The target was a HigB family toxin from a type II toxin-antitoxin system of Truepera, possibly a single domain of the protein.

Target sequence: MNVVAPRTLRAFWEKHPHAETPLRDWLKLMQGSSFTNFSKLREVFPSADYVAAQELSIFNIGGNKYRLVTFIRYTSQTVFIKRVMTHAEYTRWNAQRRP

Starting minibinder, 86 residues: QNELEELLAELFDITYEIARKHSDRFTRQIARIFKEFEELFDEDEGDIRDFLEFMRRVLEAAENTKGPRFSVVTPSGEEYDFDLED

This is the structural model for those sequences.
Amino acid sequence: MNVVAPRTLRAFWEKHPHAETPLRDWLKLMQGSSFTNFSKLREVFPSADYVAAQELSIFNIGGNKYRLVTFIRYTSQTVFIKRVMTHAEYTRWNAQRRP
Amino acid sequence: QNELEELLAELFDITYEIARKHSDRFTRQIARIFKEFEELFDEDEGDIRDFLEFMRRVLEAAENTKGPRFSVVTPSGEEYDFDLED
């Protein structure tokens, strides 16, 4: 899949050095994959979540340490990176969303 | 670095808007332009601002165009052609 704006990953791991290796591993795996839908994506990323209201796909990075928020358009095989968060940041972000 | 994060967040918002509302062809054109940006520009915030302004103009043109095709000119005078239909 084509990953757009990977600079967002670099900006994050420059401030969070332990995030670099797992984010690079995620990037390599995504670039080498051709998922047709979220169900196929979850076969490779079992812990991935989908936020239907915003059409966002959320990945666990480095175990439980980081969350990577993306938008994926399967028909164009393109992934857009929204942001990377620490687990604490994600918990606050997620709590601000209405259930 | 805070300014860089803000610029990258704004770029996401523009591309997210395009990718949700428009064709696969237009989405792939945007993705290709991003790849060219990353190959041509270093991490200079001025280059990222210029690209952000260009992307804002692309989104505005896509929303205001009467036909499926339109063009946007960069600040350096380079013209990019877009097609909203597959």
């Amino acid at each position: 899949m084509n990953v757009v704006a990977p600079r967002t990953l670099r900006a994050f791991w420059e401030k969070h050095p332990h995030a670099e290796t797992p984010l690079r591993d995620w990037l390599k795996l995504m670039q080498g994959s051709s998922f047709t839908n979220f169900s196929k994506l979850r076969e490779v990323f079992p812990s991935a979540d989908y936020v239907a209201a915003q059409e966002l796909s959320i990945f666990n990075i480095g175990g439980n340490k980081y969350r990577l928020v993306t938008f994926i358009r399967y028909t164009s095989q393109t992934v857009f990176i929204k942001r990377v968060m620490t687990h604490a940041e994600y918990t606050r972000w997620n709590a601000q969303r209405r259930p | 670095q805070n300014e860089l994060e803000e610029l990258l967040a704004e770029l996401f918002d523009i591309t997210y808007e395009i990718a949700r509302k428009h064709s696969d062809r237009f989405t792939r054109q945007i993705a290709r332009i991003f790849k060219e940006f990353e190959e041509l520009f270093d991490e200079d915030e001025g280059d990222i601002r210029d690209f952000l302004e260009f992307m804002r103009r692309v989104l505005e043109a896509a929303e205001n165009t009467k036909g499926p095709r339109f063009s946007v000119v960069t600040p350096s005078g380079e013209e990019y052609d877009f097609d909203l239909e597959d």

The site comprised target strands bearing Val4, Phe71, Arg73 and Phe80 to Arg83, together with neighbouring helices and loops. The binder approached it mainly through two helices. All structures were computed, and changes in binding reflect a model's assessment of each interface rather than measurements. Each mutant was made from, and compared with, the best binder so far, termed the working design.

The first mutant, p.Ala19Gly, altered a helix 1 alanine that lay against target Phe71 and Phe80 and hydrogen-bonded through its backbone to Arg73. Introduced into this binder, it was a predicted improvement for binding and became the working design. Gly19 kept only the backbone bond. Removing the methyl group may have let the helix settle closer to the target.

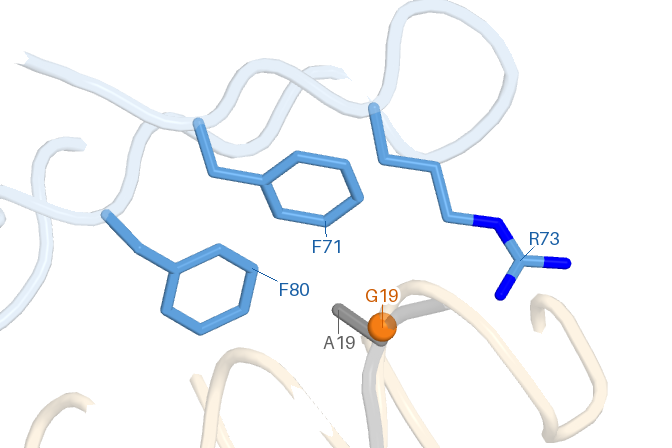
The p.Ala19Gly site with target Phe71, Arg73 and Phe80, showing the old side chain in gray, the new residue in orange and target residues in blue. The close-ups each come from a single predicted structure, whose polar contacts are dashed; only those that persist from model to model count as bonds in the text.

The next mutant combined p.Leu8Lys, p.Phe12Met, p.Tyr16Phe and p.Glu38Gln. In helix 1, Leu8 had touched target Arg7, Phe12 had rested on Phe71 and Phe80 to Lys82, and Tyr16 had contacted Phe71 and hydrogen-bonded to the Gln54 backbone. Glu38, in helix 2, had grazed target Pro6. Predicted binding worsened sharply, and the binder could not be placed reliably. Loss of the tyrosine hydroxyl was one possible cause among several.

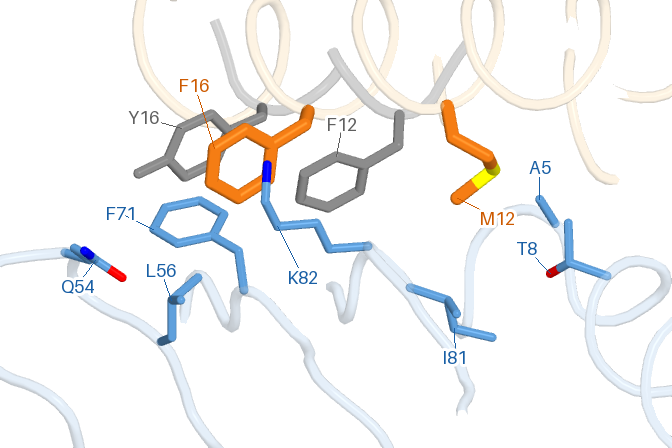
Mutations p.Phe12Met and p.Tyr16Phe with target residues including Gln54, Phe71, Ile81 and Lys82.

Mutation p.His22Thr changed a residue in the loop between the helices whose backbone hydrogen-bonded to target Arg73. Afterwards, predicted affinity was much lower, with no dependable binding arrangement. A β-branched side chain may have disfavoured the turn presenting that bond.

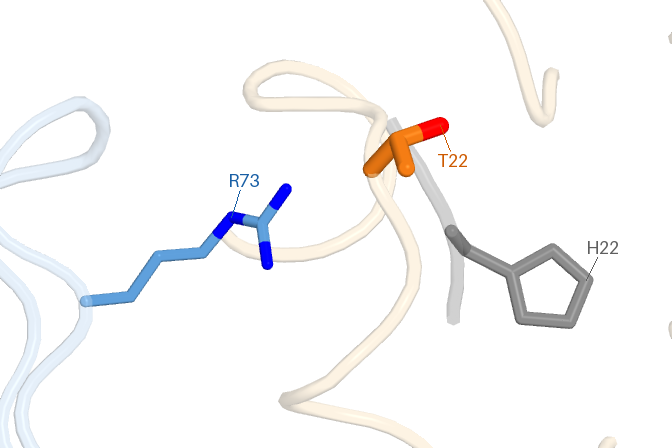
Mutation p.His22Thr with target Arg73.

Mutation p.Phe12Val shortened the helix 1 side chain covering target Phe71, Phe80, Ile81 and Lys82. It was a large setback for modelled binding and left the binder's position uncertain. Valine probably could neither span this surface nor compensate with polar contacts.

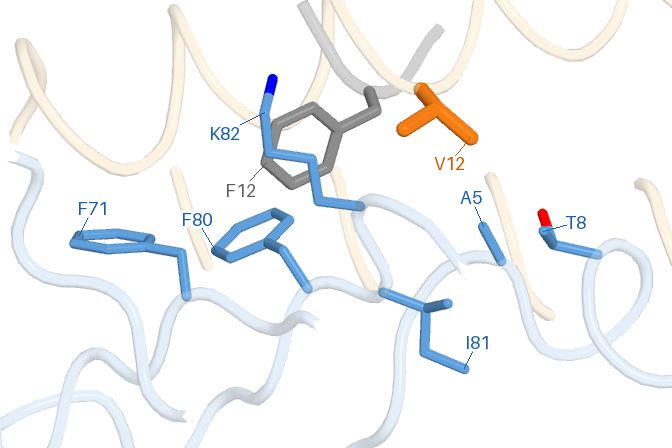
Mutation p.Phe12Val with target residues including Phe71, Phe80, Ile81 and Lys82.

Mutation p.Tyr16His replaced the helix 1 ring that contacted target Phe71 and the Gln54 backbone. Computed binding worsened greatly. His16 kept both interactions and added contact with target Leu56, while binder Asp13 and Lys35 gained polar partners. However, binder Leu8, Thr27 and Phe34 lost contact with target Arg7, Ser76 and Ala5, respectively. The shorter ring may have preserved its hydrogen bond by shifting the whole binder.

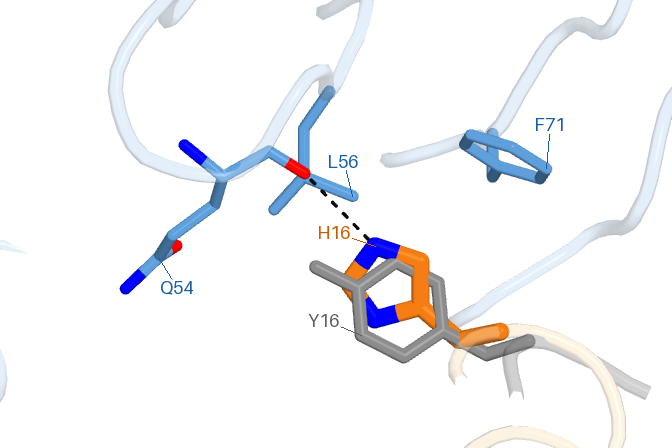
Mutation p.Tyr16His with target Gln54, Leu56 and Phe71.

In helix 2, p.Arg28Asp replaced an arginine that hydrogen-bonded to the backbone of target Thr75 and leaned on Ser76. Expected affinity was then far lower. Asp28 only brushed target Ser76 and Thr78, and binder Thr27 also lost Ser76. Aspartate presumably lacked the reach and donor groups to hold this edge of the site.

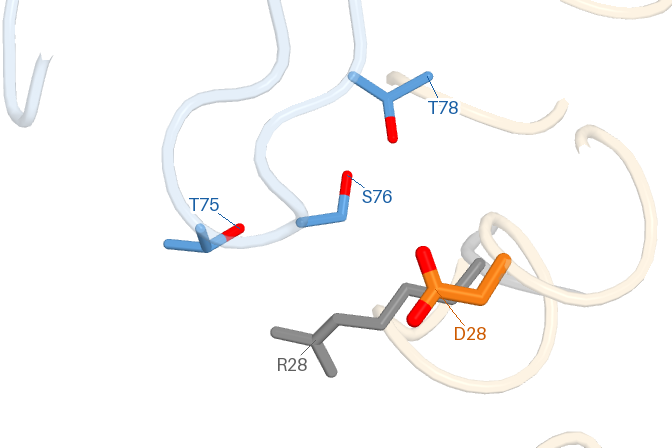
Mutation p.Arg28Asp with target Thr75, Ser76 and Thr78.

Mutation p.Glu5Ser removed a helix 1 carboxylate that formed a salt bridge with target Lys15. This was a major predicted setback, and no reliable complex emerged. Short, neutral serine could not supply the charge pair, which may have anchored this end of the helix.

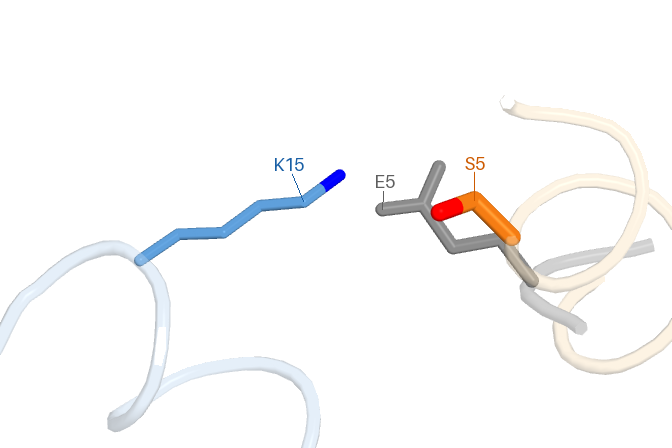
Mutation p.Glu5Ser with target Lys15.

Mutation p.Phe41Gly removed a helix 2 ring that rested on target Arg7, to which its backbone also hydrogen-bonded. Predicted binding held, and Phe41 was retained. Gly41 had no stable partner and binder Asp42 lost its salt bridge to target Arg10, while binder Glu38 gained contact with Ala5. The ring therefore appeared dispensable.

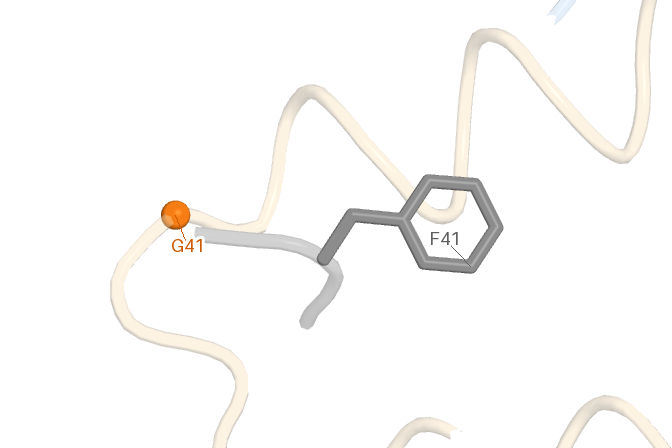
The p.Phe41Gly site, with the previous binder superimposed on the new pose and no target residue near enough to be drawn.

Mutation p.Ala31Gly trimmed a helix 2 residue that lightly touched target Asn2, Val4 and Thr78. Modelled affinity was about the same, and the working design was unchanged. Gly31 formed a backbone hydrogen bond to target Asn2, while binder Asp24 lost its packing against Ser76. The methyl group seemed to contribute little.

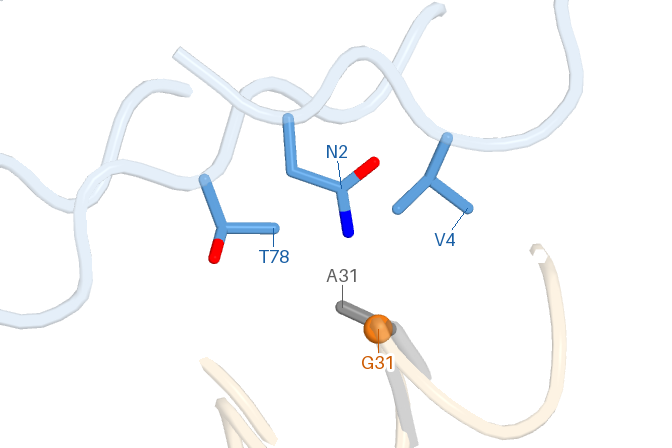
Mutation p.Ala31Gly with target Asn2, Val4 and Thr78.

Mutation p.Ala31Val enlarged the same alanine beside target Asn2, Val4 and Thr78. It was a severe setback for computed binding, leaving no well-defined placement. Since glycine had been tolerated, the likeliest explanation was too little room for a branched side chain.

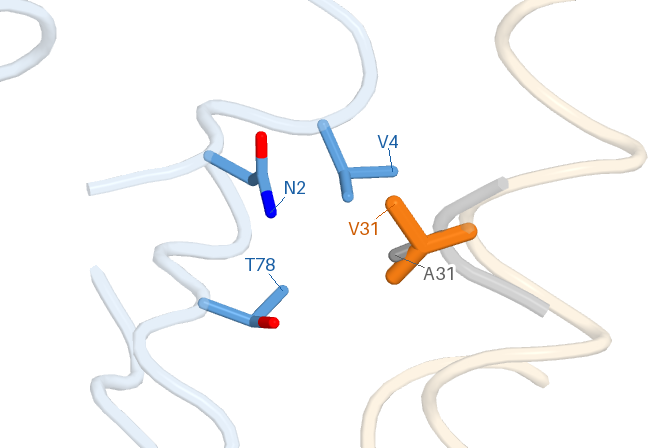
Mutation p.Ala31Val with target Asn2, Val4 and Thr78.

Another mutant combined p.Phe12Asn, p.Thr15Gly and p.Arg20Lys in helix 1 with p.Ser23Pro in the loop. Phe12 had covered target Phe71 and Phe80 to Lys82, Thr15 had touched Phe80, Arg20 had contacted Phe71 and paired with Glu55, and Ser23 had grazed Arg73. Predicted binding improved, and all four mutations entered the working design.

Asn12 hydrogen-bonded to target Thr8 and the Ile81 backbone while still contacting Ile81 and Lys82. Gly15 and Pro23 only skimmed target Phe80 and Arg73, respectively, and Lys20 kept Phe71 but lost the salt bridge. Binder Asp13 gained salt bridges to target Lys82 and Arg83, and binder Tyr16 reached Leu56, although helix 2 lost some contacts. Helix 1 may have reseated around these polar interactions, but no single mutation could be credited.

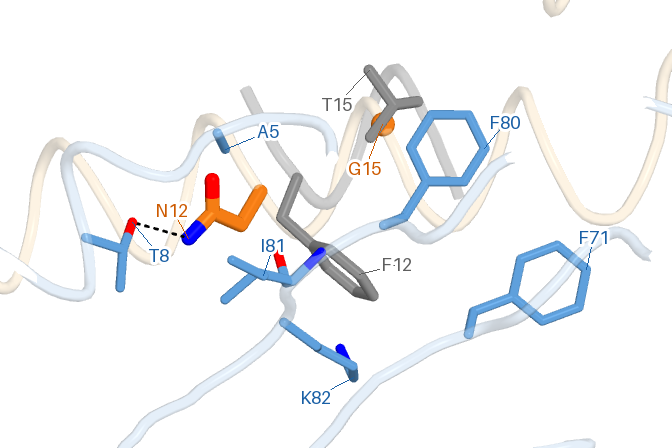
Mutations p.Phe12Asn and p.Thr15Gly with target residues including Thr8, Phe80, Ile81 and Lys82.

Mutations p.Leu8Ser, p.Lys20Phe, p.Asp24Glu and p.Glu38Leu were then made together. In helix 1, Leu8 and Lys20 had touched target Arg7 and Phe71, respectively. In helix 2, Asp24 had paired with target Arg73 and hydrogen-bonded to Thr75, while Glu38 had lain along Ala5 to Arg7 and bonded to the Arg7 backbone. Expected affinity was much lower, and the docking arrangement was unresolved. Disturbing both polar anchors of helix 2 was a plausible cause, though the effects were inseparable.

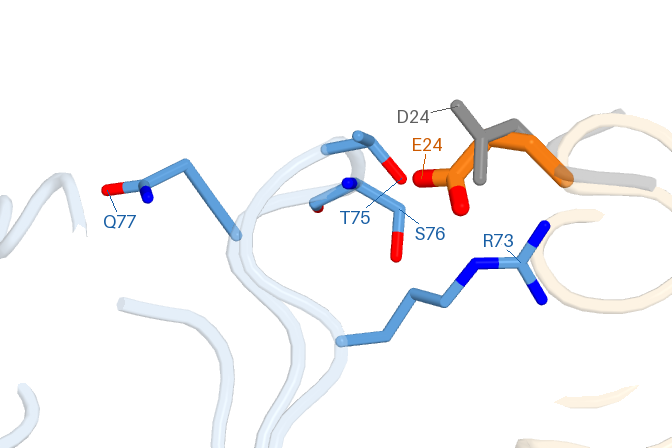
Mutation p.Asp24Glu with target Arg73, Thr75, Ser76 and Gln77, the mutant superimposed on the earlier design's pose.

Mutation p.Asp13Arg reversed the helix 1 charge that paired with target Lys82 and Arg83. It was a large predicted setback for binding. Arg13 found no lasting partner, probably because this basic patch repelled it. Binder Asn12 also lost its bond to the target Ile81 backbone, and helix 2 contacts around target Arg7 rearranged.

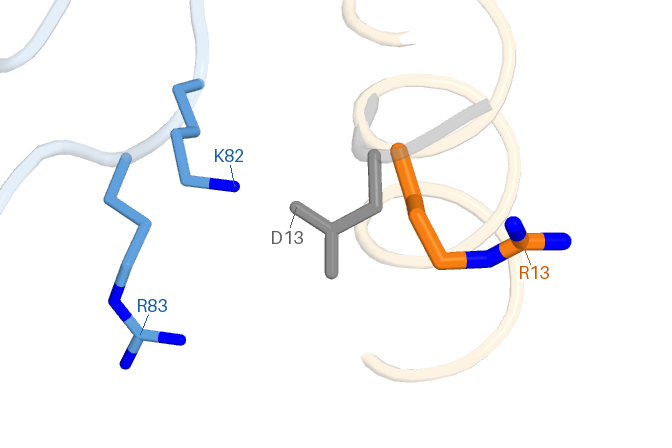
Mutation p.Asp13Arg with target Lys82 and Arg83.

Mutation p.Glu38Ala truncated the helix 2 glutamate that lay along target Ala5 to Arg7 and hydrogen-bonded to the Arg7 backbone. Modelled binding worsened. Ala38 made no persistent contact, suggesting that this position needed length and a hydrogen-bond acceptor at the start of the target helix.

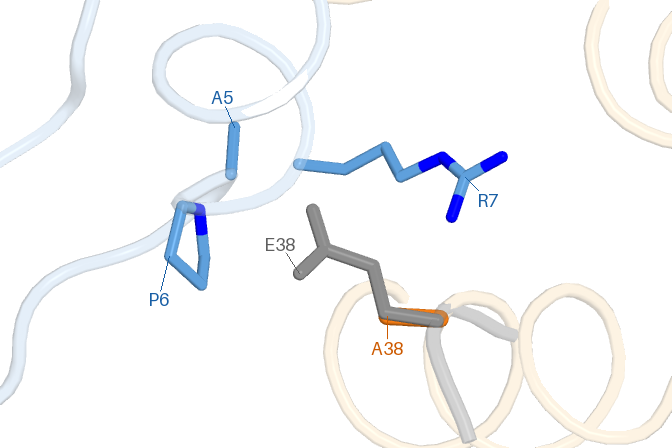
Mutation p.Glu38Ala with target Ala5, Pro6 and Arg7.

Mutation p.Phe41Met replaced the helix 2 ring resting on target Arg7. Computed affinity stayed about the same, and the mutation was not adopted. Met41 touched that arginine only lightly, while binder Glu38 gained a backbone hydrogen bond to it. As with glycine, the ring seemed unnecessary.

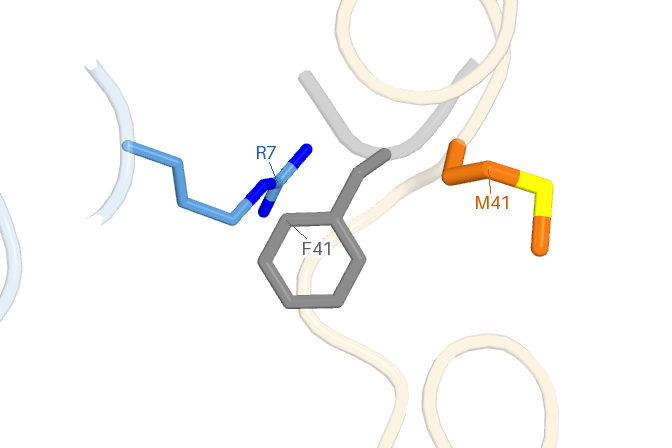
Mutation p.Phe41Met with target Arg7.

Mutation p.Thr27Val exchanged a hydroxyl for a methyl group on a helix 2 residue touching target Phe80. It was a predicted improvement and joined the working design. Val27 kept that contact, although binder Asn12 lost its bond to the target Ile81 backbone. A nonpolar side chain of similar shape probably suited the aromatic surface better.

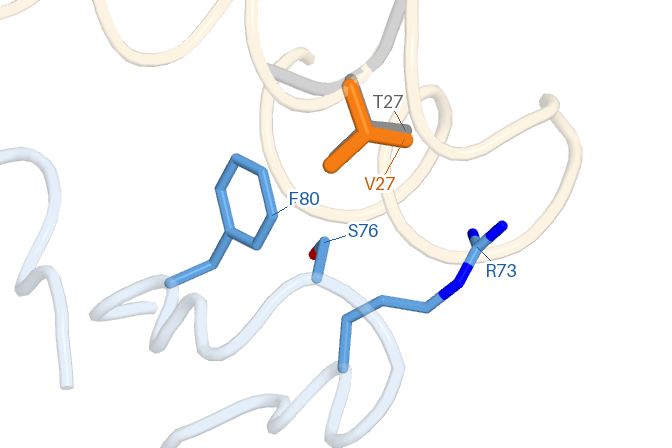
Mutation p.Thr27Val with target Arg73, Ser76 and Phe80.

A further mutant combined p.Gln1Arg, p.Leu4Ile, p.Asn12His and p.Ala31Glu. Terminal Gln1 had grazed target Lys15, and Leu4 in helix 1 had no regular partner. Asn12 had bonded to target Thr8 and touched Ile81 and Lys82, while Ala31 had brushed Asn2, Val4 and Thr78. Predicted binding worsened greatly. Arg1 and Ile4 changed little, His12 added a bond to the target Ile81 backbone, and Glu31 pressed against target Asn2 and Val4. Binder Asp42 lost its salt bridge to target Arg7, and binder Glu43 approached the like charge of target Glu14. Crowding at position 31 would fit the valine result, but it was not isolated.

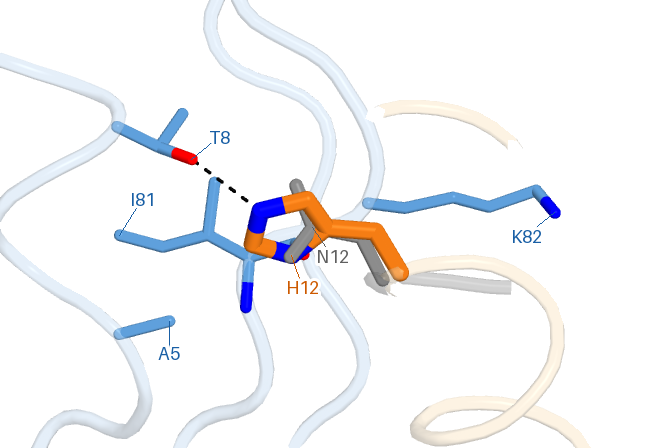
Mutation p.Asn12His with target Ala5, Thr8, Ile81 and Lys82.

The best design overall carried p.Phe12Asn, p.Thr15Gly, p.Ala19Gly, p.Arg20Lys, p.Ser23Pro and p.Thr27Val. It was predicted to bind far better than the starting binder, with a confidently modelled interface.

Final sequence: QNELEELLAELNDIGYEIGKKHPDRFVRQIARIFKEFEELFDEDEGDIRDFLEFMRRVLEAAENTKGPRFSVVTPSGEEYDFDLED

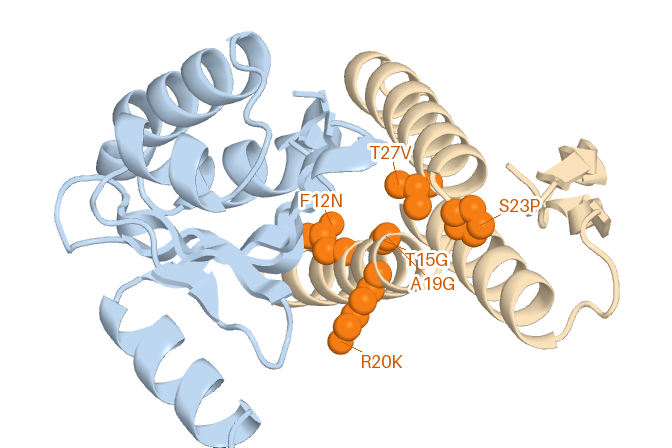
The final complex, with the target in pale blue, the binder in pale orange and side chains differing from the start as orange spheres.

The predictions favoured acidic binder residues facing the target's basic groups: Glu5 at Lys15, Asp13 at Lys82 and Arg83, and, with less direct evidence, Asp24 at Arg73. They also favoured side chains able to reach the target backbone, namely binder Tyr16, Arg28 and Glu38. Near the target's aromatic patch, glycine suited binder position 19 and valine position 27. Binder Asn12 was supported only as part of a combination, whereas position 41 was permissive. The models argued against removing or reversing the anchoring charges, shortening the side chains that reached the backbone, and placing valine at binder position 12, threonine at 22 or added bulk at 31.